We start with a 65-residue minibinder made of two helices, which lies against its target, a PIN domain-containing protein from Sphingobacteriaceae.

Target sequence: MSGNVIFDTNIVIYLSKKLLAPEKVFTENIMYSISIISKMELLGYAFNSNLEENYISDLIDSLNVVPLNDAVVNMTISIRKNNRIKLPDAIIYATAQVMNGKLLTNNISDFEKLNGSVELFNPLNS

Starting binder: MSRPLTEEELERAKRRLARLLAEGKRLRREISRNPGSGEAIRANARLIRVLRAALRYYRAVAEAE

Folding the sequences together gives this model.
């Protein structure tokens, strides 16, 4: 296994909206993950389309869902002590940090402020 | 708001799926000789599920028209 990639919540939505093609995002030898927080946000949302809802459920079932284990919790706390950041975003960033993974997000500016070591990538910009 | 897929995008996804299925077979043949293969097998299986889910979704959206 050569790498880890974490999606923020919006990347999964972009896949369901077909604004992001899975064959362009997913590469071999990479583990693709989301935080448990993203799963809660996605499955707790009322989508307008049953087809879209089913696809998101299928995507989540196909991704590695990372729990709020002690490492993620402790990293989240550290990030929040040092930065003004919303809790869900701190959890997502902490998840990427703990996994030594790259964070895919459309919202680079929100995470760049953390001045951390997690590589950020916006897959909507080629 | 979703957009229709091109035939090229569909064919690319199908070709990619075929490659992943072949890789999965190779990894499973090698598991007893390579203890690290378990993680790669799980990652491969997840990616196969992603592409199958995408193809099912694309097909369902096309048929709903």
């Amino acid at each position: 296994m050569s790498g880890n990639v974490i999606f923020d919540t919006n990347i999964v939505i972009y896949l369901s909206k077909k604004l992001l093609a899975p064959e362009k995002v997913f590469t071999e030898n990479i583990m693709y993950s989301i935080s448990i927080i993203s799963k809660m946000e996605l499955l707790g949302y009322a989508f307008n389309s049953n087809l879209e809802e089913n696809y998101i459920s299928d995507l989540i079932d196909s991704l590695n869902v990372v729990p709020l284990n002690d490492a993620v919790v402790n990293m989240t706390i550290s990030i929040r002590k040092n930065n003004r950041i919303k809790l869900p975003d701190a959890i997502i960033y902490a998840t990427a940090q703990v996994m030594n993974g790259k964070l895919l997000t459309n919202n680079i500016s929100d995470f760049e402020k953390l001045n951390g070591s997690v590589e950020l990538f916006n897959p909507l910009n080629s | 708001m979703s957009r229709p897929l091109t035939e090229e995008e569909l064919e690319r996804a199908k070709r990619r799926l075929a490659r992943l299925l072949a890789e999965g077979k190779r990894l499973r043949r090698e598991i007893s000789r390579n203890p690290g293969s378990g993680e790669a097998i799980r990652a491969n299986a997840r990616l196969i599920r992603v592409l199958r889910a995408a193809l099912r979704y694309y097909r369902a959206v096309a048929e709903a028209e």

Every structure and every verdict on binding here comes from computation, not measurement. The binder's first helix offers arginines to the target's Glu23 and Glu28, while its second runs across the target's Phe26, Tyr55 and Leu51. Each variant is compared with the working design, the best so far. Edits are always in the binder.

We begin with arginine 12 to methionine and arginine 46 to tryptophan. Arg12, in the first helix, forms a salt bridge with the target's Glu23, and Arg46, in the second, rests on its Ser62 and Asn64. Relative to the working design, the pair seems to leave predicted binding unaffected. Trp46 reaches the target's Phe26 and Tyr32, but the salt bridge goes, so gains may cancel losses.

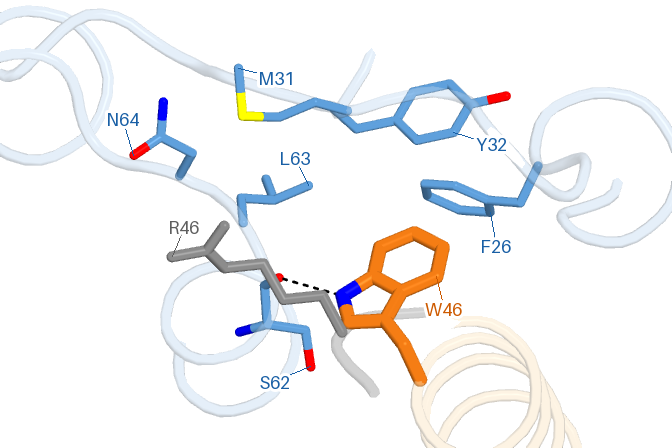
Arginine 46 to tryptophan near the target's Phe26, Tyr32 and Ser62, with the old side chain gray, the new one orange and target residues blue. Here and below, any dashes link polar atoms that lie close in one sampled model; a bond that most other predictions lack is treated as absent in the text.

Next come leucine 20 to tyrosine and alanine 54 to glutamate, at positions touching the target's Glu28 and Tyr55, respectively. This binder shows a loss of predicted affinity. It has no reliable pose. Crowding a charge against Tyr55 could be costly, but either edit may be responsible.

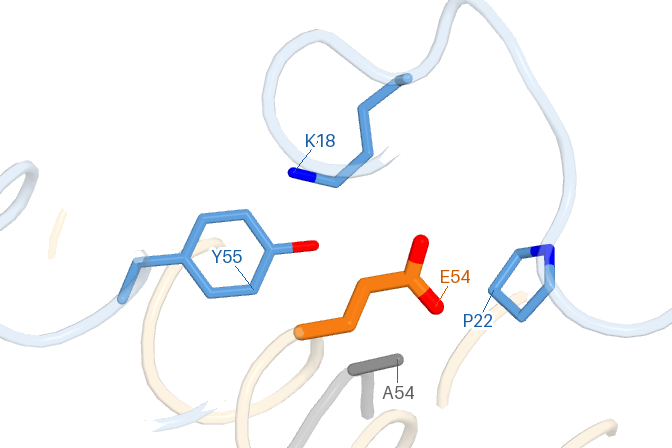
Alanine 54 to glutamate beside the target's Lys18, Pro22 and Tyr55.

Now we try arginine 16 to glutamate, glutamate 39 to glutamine, alanine 43 to serine and alanine 54 to valine. Arg16 pairs with the target's Glu28 and hydrogen-bonds to its backbone at Glu23 and Phe26. Positions 39 and 43 lie by the target's Met1, and 54 on its Tyr55. Modelled binding drops sharply. No dependable pose emerges. An acid facing two target glutamates is my suspect, though four edits share the blame.

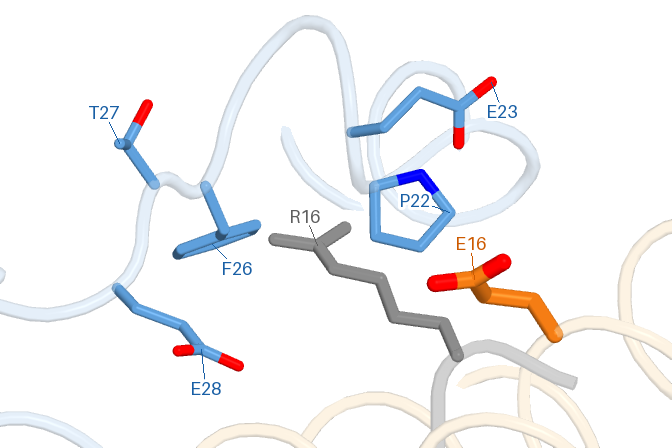
Arginine 16 to glutamate near the target's Glu23, Phe26 and Glu28.

Take leucine 51 to phenylalanine, in the second helix, where the leucine only grazes the target's Pro22. Honestly, this looks like a large improvement in predicted binding. The ring settles against the target's Pro22, Glu23 and Phe26, probably filling nonpolar space that leucine left open. This becomes the working design.

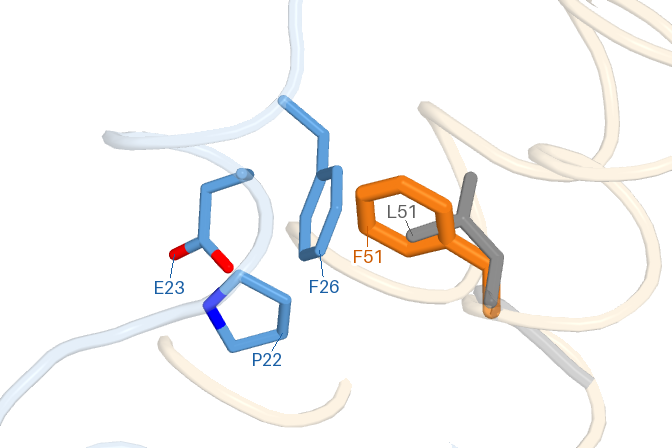
Leucine 51 to phenylalanine by the target's Pro22, Glu23 and Phe26.

Then comes leucine 47 to arginine, replacing a side chain that sits on the target's Phe26 and Tyr32. The computed effect on binding is neutral. Arg47 hydrogen-bonds along the target's loop from Phe26 to Asn29, while the binder's Arg16 loses its salt bridge to that loop. One set of contacts apparently replaces another, and we keep leucine.

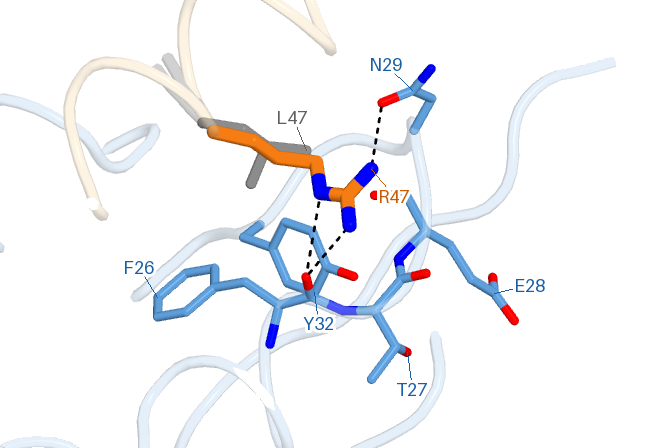
Leucine 47 to arginine along the target's Phe26 to Asn29 loop.

Consider arginine 46 to histidine, leucine 47 to tyrosine, arginine 56 to glycine and tyrosine 58 to glutamine. In order, the old residues meet the target around Ser62, at Phe26 and Tyr32, at Asp58, and at Lys18. My read of the prediction is a large loss in affinity. The model cannot place this binder with confidence. Glycine removes a salt bridge and may weaken the helix, but I cannot separate the edits.

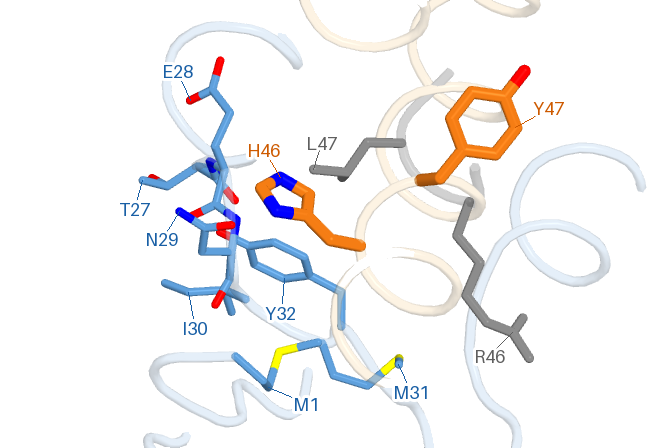
Leucine 47 to tyrosine and arginine 46 to histidine, superimposed on the working design near the target's Thr27 to Tyr32.

We turn to arginine 16 to tyrosine and arginine 56 to glutamine, whose original side chains form salt bridges with the target's Glu28 and Asp58. Relative to the working design, these edits are predicted to disfavor complex formation. Tyr16 keeps a hydrogen bond to the target's Phe26 backbone, while Gln56 makes no lasting contact. Losing both charge pairs is the likely cost.

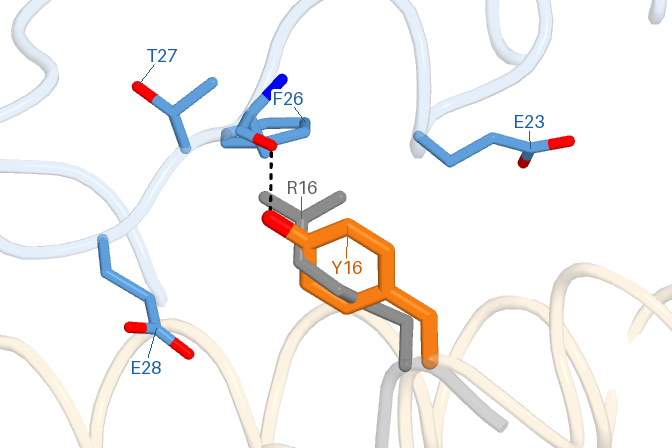
Arginine 16 to tyrosine near the target's Glu23, Phe26 and Glu28.

Now take glutamate 23 to leucine and arginine 46 to glutamine. The binder's Glu23 has no stable contact, while its Arg46 touches the target's Met31 and Asn64 and bonds to the backbone at Ser62 and Leu63. This binder shows a gain in predicted affinity. Leu23 leans on the target's Glu28, and Gln46 hydrogen-bonds to the backbone of its Tyr32 and Ser62. Removing an acid near Glu28 may help, as may the shorter polar side chain. Both edits enter the working design.

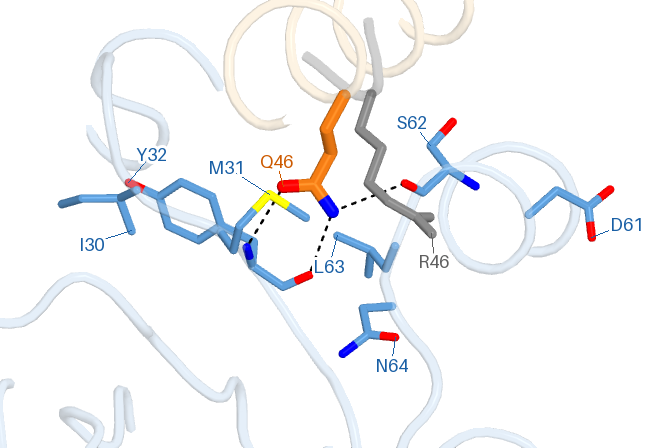
Arginine 46 to glutamine among the target's Met31, Tyr32 and Ser62.

We try leucine 20 to methionine, arginine 42 to leucine, alanine 43 to phenylalanine and alanine 53 to aspartate. The first three positions touch the target's Glu28, Met31 (lightly) and Asn29, and Ala53 meets its Tyr55 and Asp58. Binding falls steeply, per the model. The binder adopts another pose, where none of the new residues holds a contact. Bulk at 43 or an acid beside the target's Asp58 could explain it.

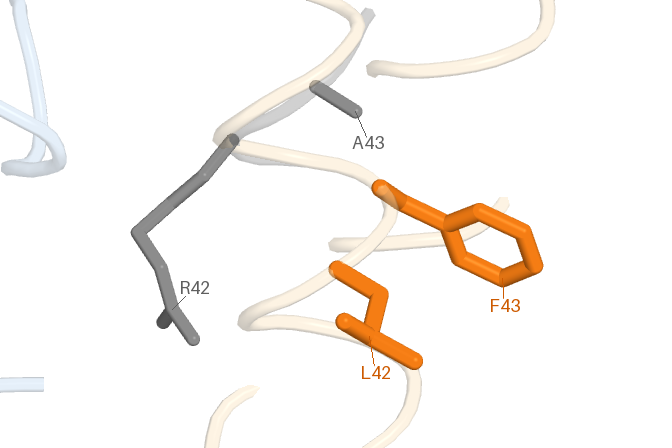
Alanine 43 to phenylalanine and arginine 42 to leucine, with the two binders superimposed.

Next are tyrosine 58 to phenylalanine and valine 61 to isoleucine. Tyr58 rests on the target's Lys18, and Val61 brushes its Lys18 and Leu51. Frankly, the prediction looks like a big step backward. The pose changes: Ile61 touches the target's Leu51, and Phe58 takes the patch on its Ser16, Leu51, Glu52 and Tyr55 that the binder's Tyr57 held.

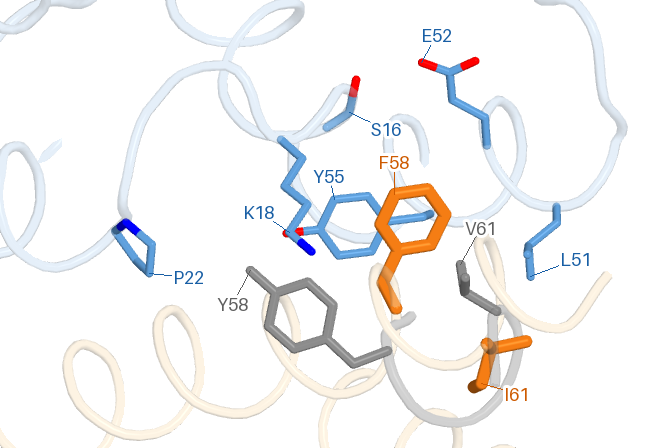
Tyrosine 58 to phenylalanine and valine 61 to isoleucine near the target's Ser16, Leu51 and Tyr55.

What about tyrosine 58 to phenylalanine alone, at that same Lys18 contact? The effect on predicted binding is strongly detrimental. Again the binder moves, putting Phe58 against the target's Ser16, Glu52, Tyr55 and Ile56. Removing one hydroxyl is therefore enough. Perhaps the more nonpolar ring prefers another site, though the tyrosine's own contacts do not explain so large an effect.

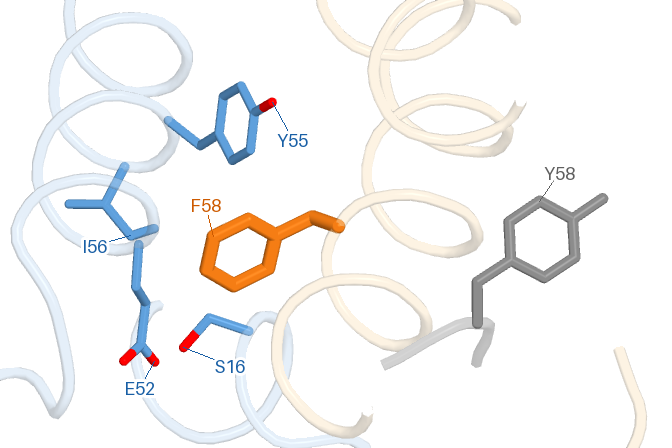
Tyrosine 58 to phenylalanine, with the binders superimposed, by the target's Ser16, Glu52, Tyr55 and Ile56.

We move to valine 50 to serine and arginine 56 to glutamate. Val50 lies on the target's Phe26, and Arg56 pairs with its Asp58. I read this as a large predicted loss in affinity. No trustworthy pose remains. Serine offers little nonpolar surface, and glutamate would turn attraction into repulsion, so both may contribute.

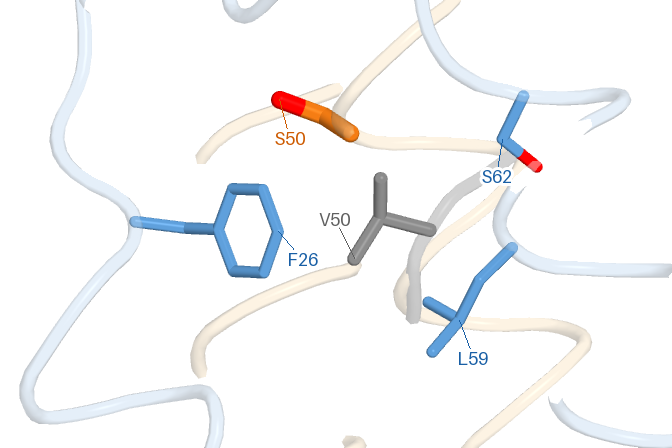
Valine 50 to serine, superimposed on the working design near the target's Phe26, Leu59 and Ser62.

Now come glutamate 9 to aspartate and glutamine 46 to threonine. Glu9 has no regular partner, while Gln46 bonds to the target's backbone at Tyr32 and Ser62. Relative to the working design, predicted complex formation seems unaffected. Asp9 stays unengaged and Thr46 merely skims the target's Ser62, which suggests the glutamine's hydrogen bonds are dispensable. We keep the working design.

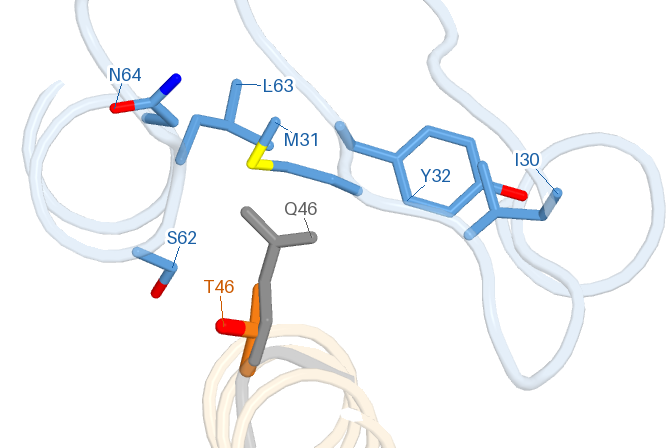
Glutamine 46 to threonine near the target's Tyr32 and Ser62.

Take serine 37 to valine, valine 61 to isoleucine, alanine 62 to leucine and glutamate 65 to glutamine. Only Val61 touches the target, faintly, at Lys18 and Leu51. This binder shows a gain in modelled affinity. The contacts do not explain it: the new residues add none, and the binder's Tyr58 slips off the target's Lys18. All four edits are carried forward.

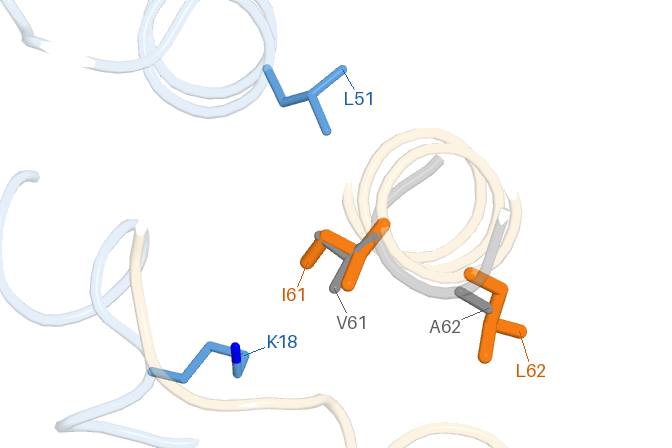
Valine 61 to isoleucine and alanine 62 to leucine near the target's Lys18 and Leu51.

We try glutamate 9 to leucine, at a position without steady contact, and alanine 43 to glutamate, against the target's Asn29. Binding holds steady, per the model. Leu9 reaches the target's Lys18 and Ala21, and Glu43 hydrogen-bonds to its Ser2. Other contacts disappear, perhaps offsetting these, and neither edit is kept.

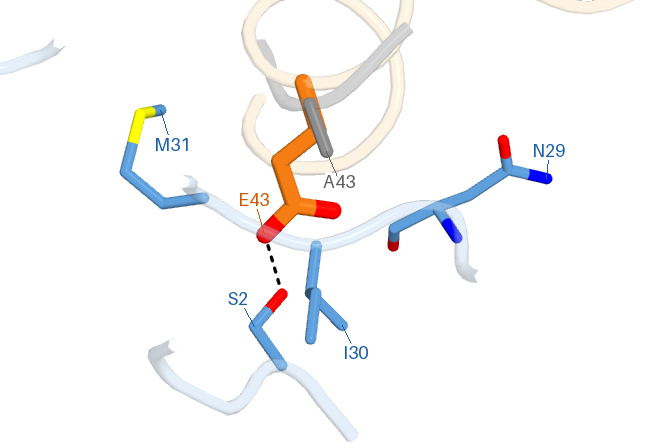
Alanine 43 to glutamate by the target's Ser2, Asn29, Ile30 and Met31.

Consider glutamate 9 to asparagine, phenylalanine 51 to leucine, tyrosine 57 to glutamine and alanine 64 to lysine. Positions 9 and 64 lack steady contacts. Phe51 covers the target's Pro22 and Glu23, and Tyr57 bonds to its Ser16 backbone while nestling against its Leu51, Glu52 and Tyr55. Honestly, predicted binding looks far worse. The pose shifts, the binder's new leucine no longer covers Pro22, and Gln57 keeps only the target's Leu51 and Tyr55. Losing both rings is the likely cause, consistent with the earlier gain from Phe51.

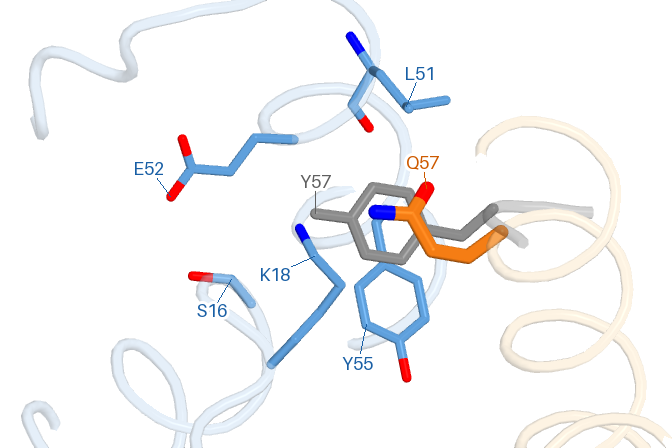
Tyrosine 57 to glutamine among the target's Ser16, Leu51, Glu52 and Tyr55.

The best design overall is predicted to bind far better than the start, with a confidently modelled interface. It carries Leu23, Val37, Gln46, Phe51, Ile61, Leu62 and Gln65.

Final binder: MSRPLTEEELERAKRRLARLLALGKRLRREISRNPGVGEAIRANAQLIRVFRAALRYYRAILEAQ

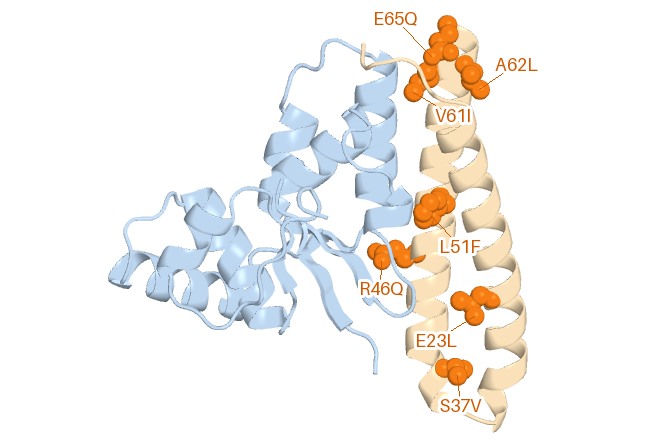
The final complex, with the target pale blue, the binder pale orange and side chains that differ from the start as orange spheres.

So what does this target want? The predictions favor an aromatic ring at binder position 51, over the target's Pro22 and Glu23, and tyrosine rather than phenylalanine at 58. Both preferences rest on single edits. On weaker evidence from combined edits, they favor Tyr57 against the target's Ser16 and Tyr55, nonpolar Val50 on its Phe26, small residues at 53 and 54, and arginines at 16 and 56 facing its Glu28 and Asp58. Leu23 with Gln46 is favored as a pair, though 46 also accepts threonine and 47 takes leucine or arginine. The predictions argue against placing acids opposite the target's acids or giving up the binder's aromatic contacts, and extra hydrogen bonds alone do not ensure a predicted gain.